Nanobody variants against a halobacterial transcription regulator

The surface covered by this nanobody was made mostly of helices, together with a few strand and loop residues, and it mixed charged, polar and hydrophobic side chains. It belonged to a transcription regulator from Halobacteria, and the sequence used may represent one domain of that protein. All structures and binding outcomes described here were computed, and none was measured.

Target sequence: MTTQPTDADTEEKTDAEQKNSDLCNVVGAVEEIGTEWKLITLHNLRDGEKRFNELKRATGASSYTLSRVLDDLEAEGFVDNRKELESPVASYYTLTEKGAGLCPVFEALDDWGANWLE

Starting nanobody sequence: EVQLVESGGGLVQPGGSLTLSCAASGFTFSDYNMAWYRQAPGKKRELVAGIDDGDAPYYMDSVKGRFTISRDNAKNSVYLQMNSLRAEDTAVYYCAAVHVELTFTDEDVAYWGQGTLVTVSS

Residues are numbered sequentially along each chain, without an antibody numbering scheme.

In the starting model, the binder's CDR3 loop supplied most of the contacts. Its His99, Glu101 and Leu102 gathered around target Val89, while Val100 and Glu101 hydrogen-bonded to target Asn53. Further along the loop, Thr103 rested against target Phe52 and Ser67, Phe104 lay over target Ser63 and Tyr64, and Asp108 formed a salt bridge with target Lys83. From CDR2, Asp52 paired with target Lys56, and Tyr58 joined the framework residue Leu47 against target Tyr64.

Each round tested one mutation on the reference, meaning the best design up to that point. The starting nanobody was the first reference.

1. V100Y made predicted binding weaker. In the reference, binder Val100 in CDR3 had a backbone hydrogen bond with target Asn53. The tyrosine variant could not be placed on the target with confidence, so its contacts were unknown. Tyrosine has the same backbone groups as valine, which suggested that the difficulty lay in fitting a much larger side chain into this part of the loop. Valine was kept.

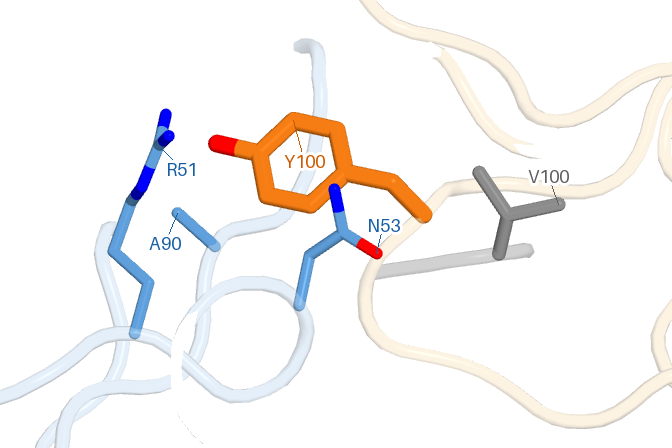
The V100Y mutation with target Arg51, Asn53 and Ala90, showing the old side chain in gray, the new one in orange and the target residues in blue. Only one of the repeated predictions is pictured each time, with dashes for its possible hydrogen bonds; the text follows the consensus of the predictions, so the two can differ.

2. Y58V, in CDR2, was predicted to diminish binding. Binder Tyr58 had both leaned against target Tyr64 and hydrogen-bonded to it, whereas the variant gave no dependable model of the complex. Valine is short and branched, and it probably could not reach across to the target's ring or offer it a comparably broad face. The reference stayed as it was.

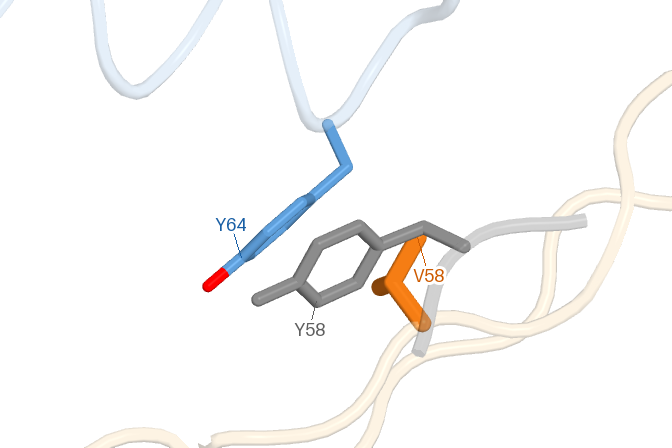
The Y58V mutation beside target Tyr64.

3. With H99I, predicted binding was much weaker, and the mutation was dropped. Binder His99 in CDR3 had sat against target Val89, and with isoleucine the position of the nanobody became uncertain. An aliphatic side chain might seem a natural partner for valine, so that contact alone did not explain the loss. Histidine's flat ring or its polar nitrogens may have helped to shape the loop.

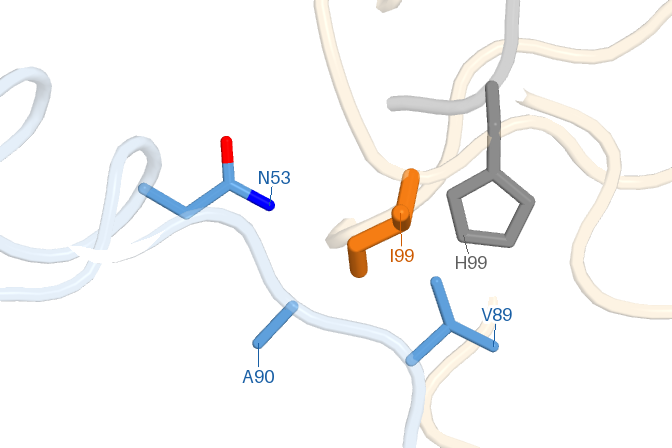
The H99I mutation near target Asn53, Val89 and Ala90.

4. A56H left predicted binding about the same. Binder Ala56 in CDR2 had no consistent contact with the target, while histidine reached target Ser62. Elsewhere, binder Asp53 gained a salt bridge with target Lys56, and binder Glu101 gained a backbone-to-backbone hydrogen bond with target Ser91. Against this, binder Val100 lost its bond to target Asn53, and binder Thr103 lost contact with target Ser67. The gains and losses may have offset one another, and alanine remained in the reference.

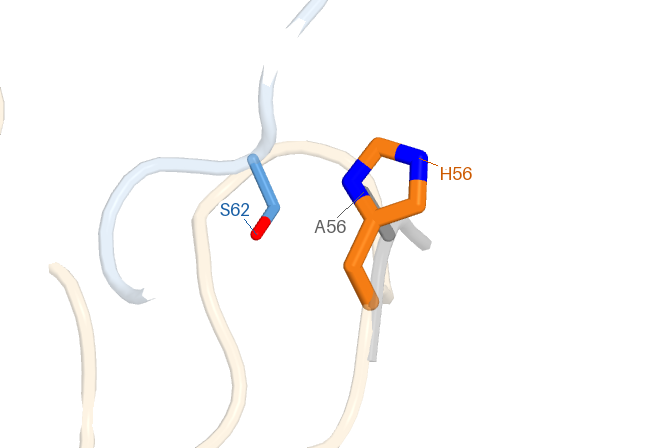
The A56H mutation next to target Ser62.

5. E101R was predicted to diminish binding sharply. Binder Glu101 in CDR3 had hydrogen-bonded to target Asn53 and fitted against both that residue and target Val89. No reliable arrangement emerged for the arginine variant, which was set aside. The mutation reversed the charge and lengthened the side chain in the neighbourhood of target Arg51, so repulsion and crowding were both plausible causes.

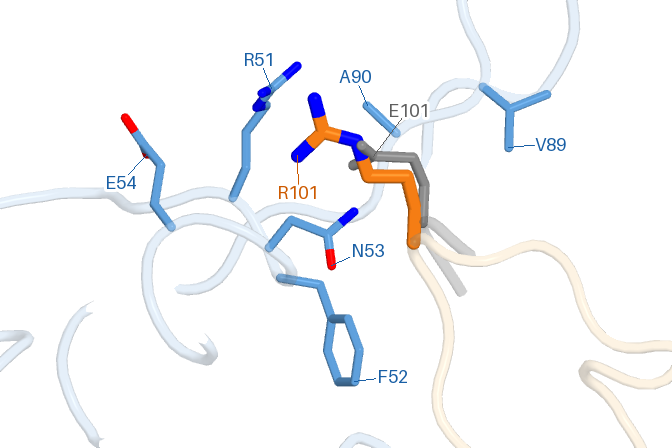
The E101R variant laid onto the reference pose, with target Arg51, Phe52, Asn53, Glu54, Val89 and Ala90.

6. Predicted binding was weaker after N33P, in CDR1. Binder Asn33 had only grazed target Ser63, and the proline variant had no well-defined placement. So faint a contact hardly accounted for the result. Proline restricts the backbone and removes its amide hydrogen, so it may have disturbed the nanobody's own structure near the binding loops. Asparagine was retained.

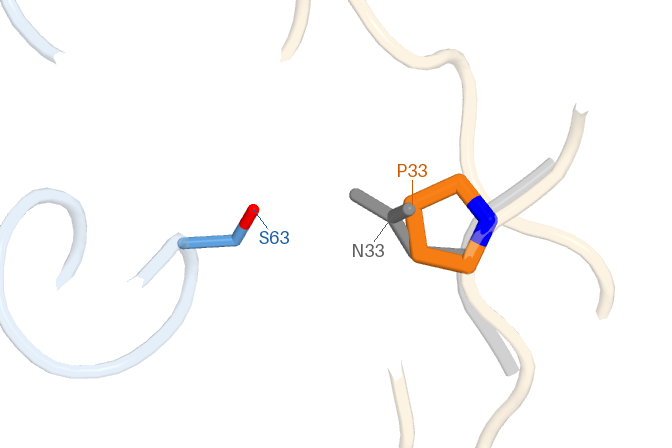
The N33P mutation alongside target Ser63.

7. E101V gave much weaker predicted binding and was not carried forward. A valine side chain could not reproduce the hydrogen bond from binder Glu101 to target Asn53, and the modelled complex was too uncertain to show any replacement. Because valine is neutral, repulsion could not explain this result. Loss of the acidic group, which it shared with round 5, was a likelier common cause.

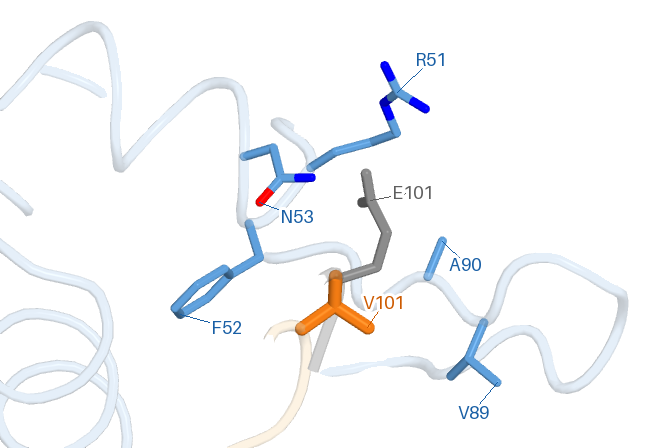
The E101V mutation among target Arg51, Phe52, Asn53, Val89 and Ala90.

8. For E101I, predicted binding was again much weaker, and no trustworthy contacts could be assigned. Isoleucine offered more hydrocarbon than valine for the contact that binder Glu101 had made with target Val89, but its side chain was equally unable to hydrogen-bond to target Asn53. Hydrophobic surface thus appeared to be no substitute for a carboxylate here, and the reference kept its glutamate.

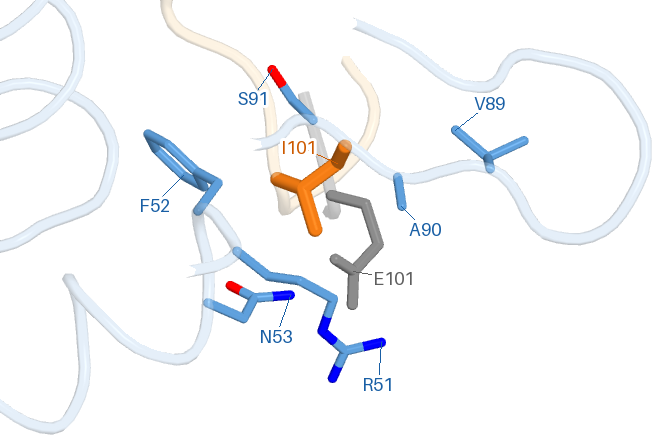
The E101I variant superimposed on the reference pose, with target Arg51, Phe52, Asn53, Val89, Ala90 and Ser91.

9. H99R was predicted to diminish binding. It replaced the compact binder ring that had touched target Val89 with a long, flexible, positively charged chain, and the prediction did not settle on a convincing complex. Arginine has polar nitrogens of its own, so polarity alone did not seem to be what histidine contributed. The reference was unchanged.

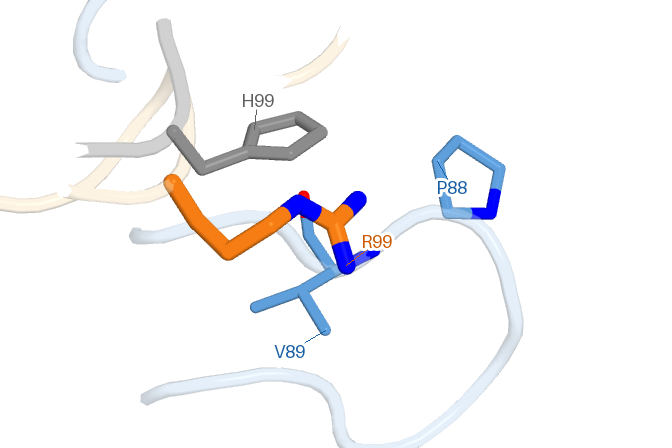
The H99R mutation with target Pro88 and Val89.

10. H99M led to weaker predicted binding. Methionine can often mould itself to a hydrophobic neighbour such as target Val89, but this variant's placement was too doubtful to tell whether it did. Binder His99 stayed, having outperformed branched, charged and flexible nonpolar replacements, perhaps because of its ring shape. Isoleucine may have fared worst because it branches close to the backbone.

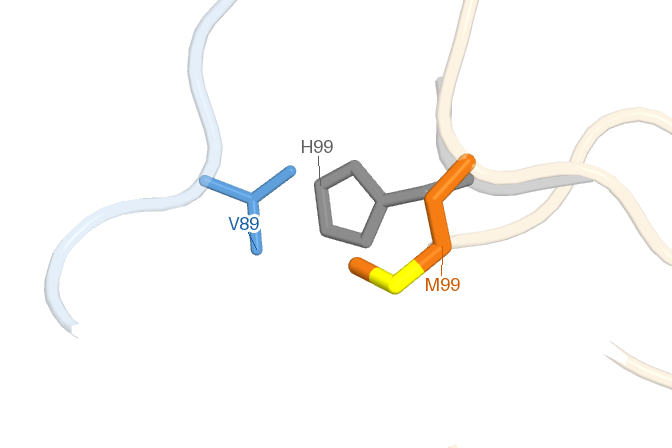
The H99M variant laid onto the reference pose, beside target Val89.

11. With F104N, predicted binding became much weaker. Binder Phe104 in CDR3 had covered target Ser63 and Tyr64 and made a backbone hydrogen bond with target Ser67. The asparagine variant yielded no credible binding geometry. Its small polar amide probably could not replace the ring's packing surface, which may also have held the backbone in position for the hydrogen bond. Phenylalanine was kept.

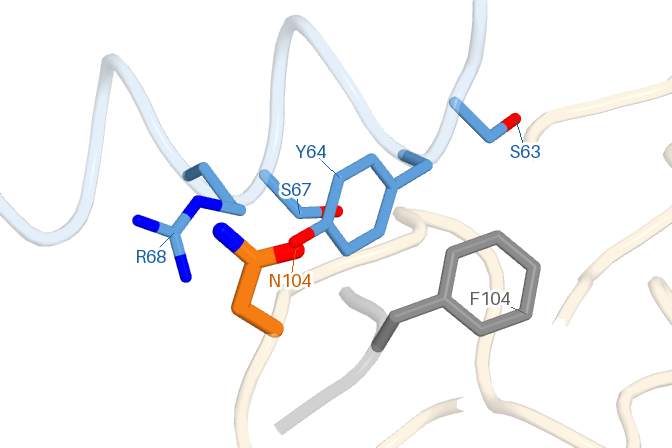
The F104N variant overlaid on the reference pose, with target Ser63, Tyr64, Ser67 and Arg68.

12. E101D was predicted to boost binding, and this variant became the reference. Where binder Glu101 had contacted target Asn53 and Val89, Asp101 formed a salt bridge with target Arg51 and rested against that residue and target Ala90. It also hydrogen-bonded to the backbone of target Asn53 and paired backbone to backbone with target Ser91. Aspartate carries the same charge on a chain one methylene shorter, which apparently suited the spacing of these partners. The rest of the interface adjusted as well. Binder Asp52 gained packing against target Lys56, and binder Tyr58 gained a contact with target Ser62 and a hydrogen bond to target Ser63. Binder Val100 lost its backbone bond with target Asn53, while binder Leu102 and Thr103 parted from target Leu85 and Ser67, respectively.

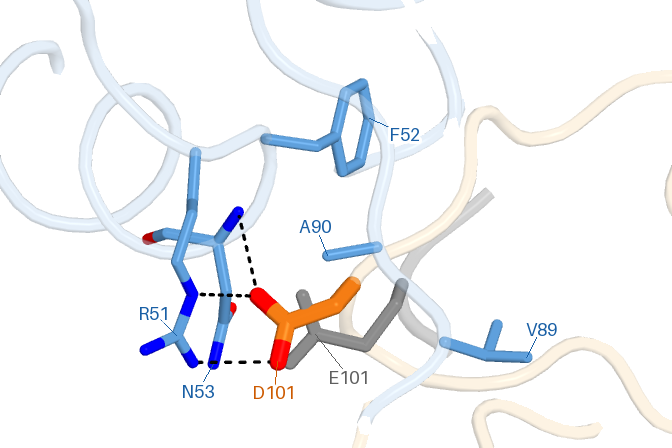
The E101D mutation with target Arg51, Phe52, Asn53, Val89 and Ala90.

13. L102Y, made on the reference carrying Asp101, weakened predicted binding. Binder Leu102 in CDR3 lay against target Val89 and Ala90, and tyrosine touched the same residues, so the contacts did not explain the difference. A rigid ring with a polar tip may simply have fitted this small nonpolar patch less well. Leucine stayed.

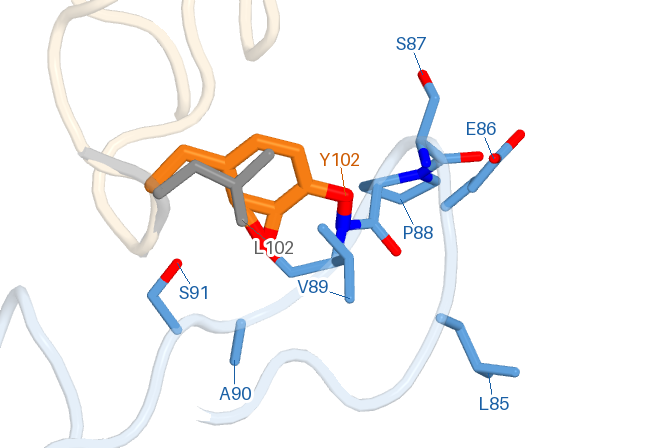
The L102Y mutation along the target segment from Leu85 to Ser91.

14. T103K made predicted binding much stronger, and it joined E101D in the reference. Binder Thr103 in CDR3 had been resting against target Phe52 and Tyr93. Lysine kept the contact with target Phe52, touched target Ser67 in place of Tyr93, and formed salt bridges with target Asp71 and Glu74. The gain probably drew on both parts of the side chain. Its hydrocarbon stem provided packing, while its charged tip reached acidic residues about one helical turn apart, whose charge the short, neutral threonine could not balance.

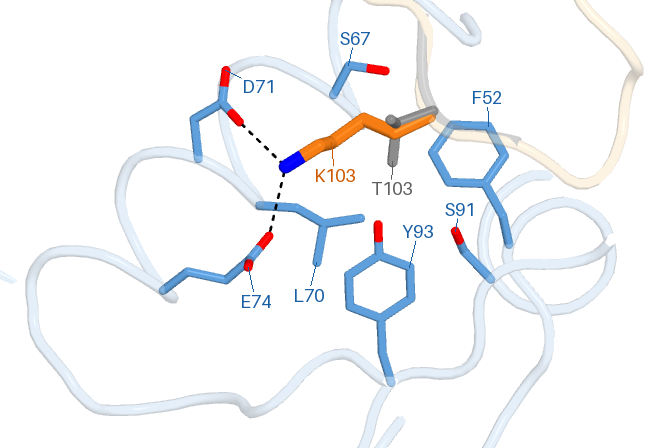
The T103K mutation among target Phe52, Ser67, Leu70, Asp71, Glu74, Ser91 and Tyr93.

15. K103Y was predicted to diminish binding greatly, so lysine was retained. The mutation removed the positive charge through which binder Lys103 had paired with target Asp71 and Glu74, and the variant could not be positioned reliably. Although target Phe52 and Tyr93 offered aromatic neighbours, a ring did not compensate. This supported the inference that lysine's advantage came from charge and flexible reach more than from size.

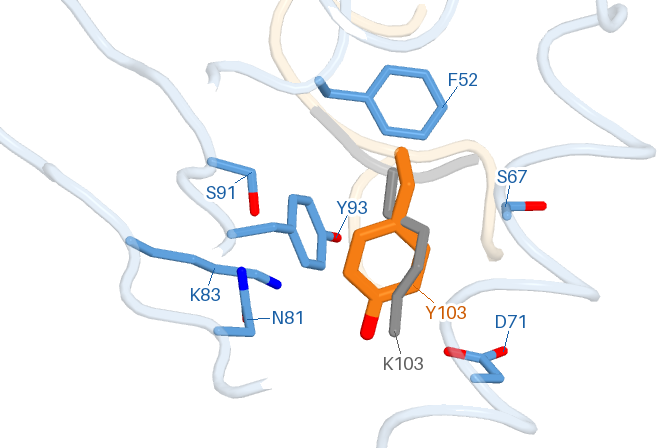
The K103Y mutation with target Phe52, Ser67, Asp71, Asn81, Lys83, Ser91 and Tyr93.

16. After Y58F, predicted binding was essentially unchanged, and the reference kept tyrosine. Binder Tyr58 had lain against target Ser62 and Tyr64 and hydrogen-bonded to target Ser63, whereas phenylalanine preserved only the contact with target Tyr64. Taken with the loss from valine in round 2, albeit on an earlier reference, this suggested that the aromatic ring mattered more than its hydroxyl.

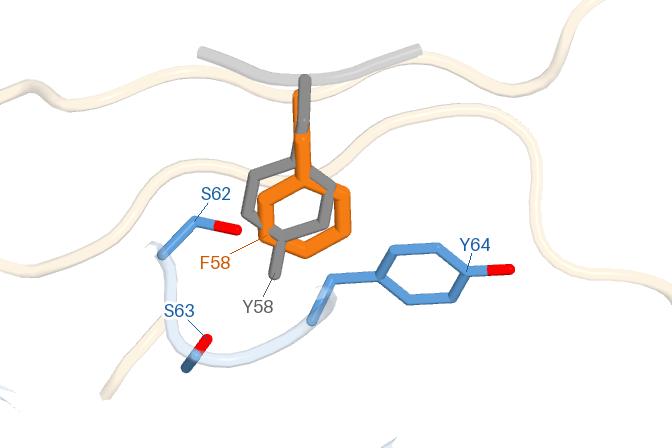
The Y58F mutation beside target Ser62, Ser63 and Tyr64.

The best design of the series was E101D/T103K. Its predicted binding was much stronger than that of the starting nanobody, and its interface was modelled with confidence.

Final nanobody sequence: EVQLVESGGGLVQPGGSLTLSCAASGFTFSDYNMAWYRQAPGKKRELVAGIDDGDAPYYMDSVKGRFTISRDNAKNSVYLQMNSLRAEDTAVYYCAAVHVDLKFTDEDVAYWGQGTLVTVSS

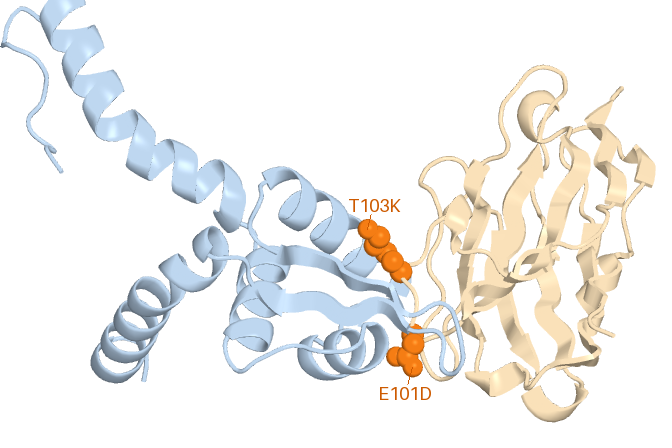
The whole final complex, with the target in pale blue, the binder in pale orange and the E101D/T103K side chains as orange spheres.

Against this target, the predictions favored a CDR3 that placed complementary charges at suitable distances. Binder position 101 did best with a short acidic side chain facing target Arg51 and the backbone of target Asn53. Position 103 did best with lysine, which ran past target Phe52 to Asp71 and Glu74. The final model also paired binder Asp52 and Asp55 with target Lys56, and binder Asp108 with target Lys83, although no round tested those binder positions.

Around these charges, the predictions favored aromatic rings at binder positions 58 and 104, over the patch formed by target Ser63 and Tyr64, with either tyrosine or phenylalanine serving at 58. They also favored keeping the binder's His99, Val100 and Leu102. The binder changes they argued against were a basic or aliphatic residue at 101, tyrosine at 100, 102 or 103, proline at 33, and removal of the ring at 58, 99 or 104.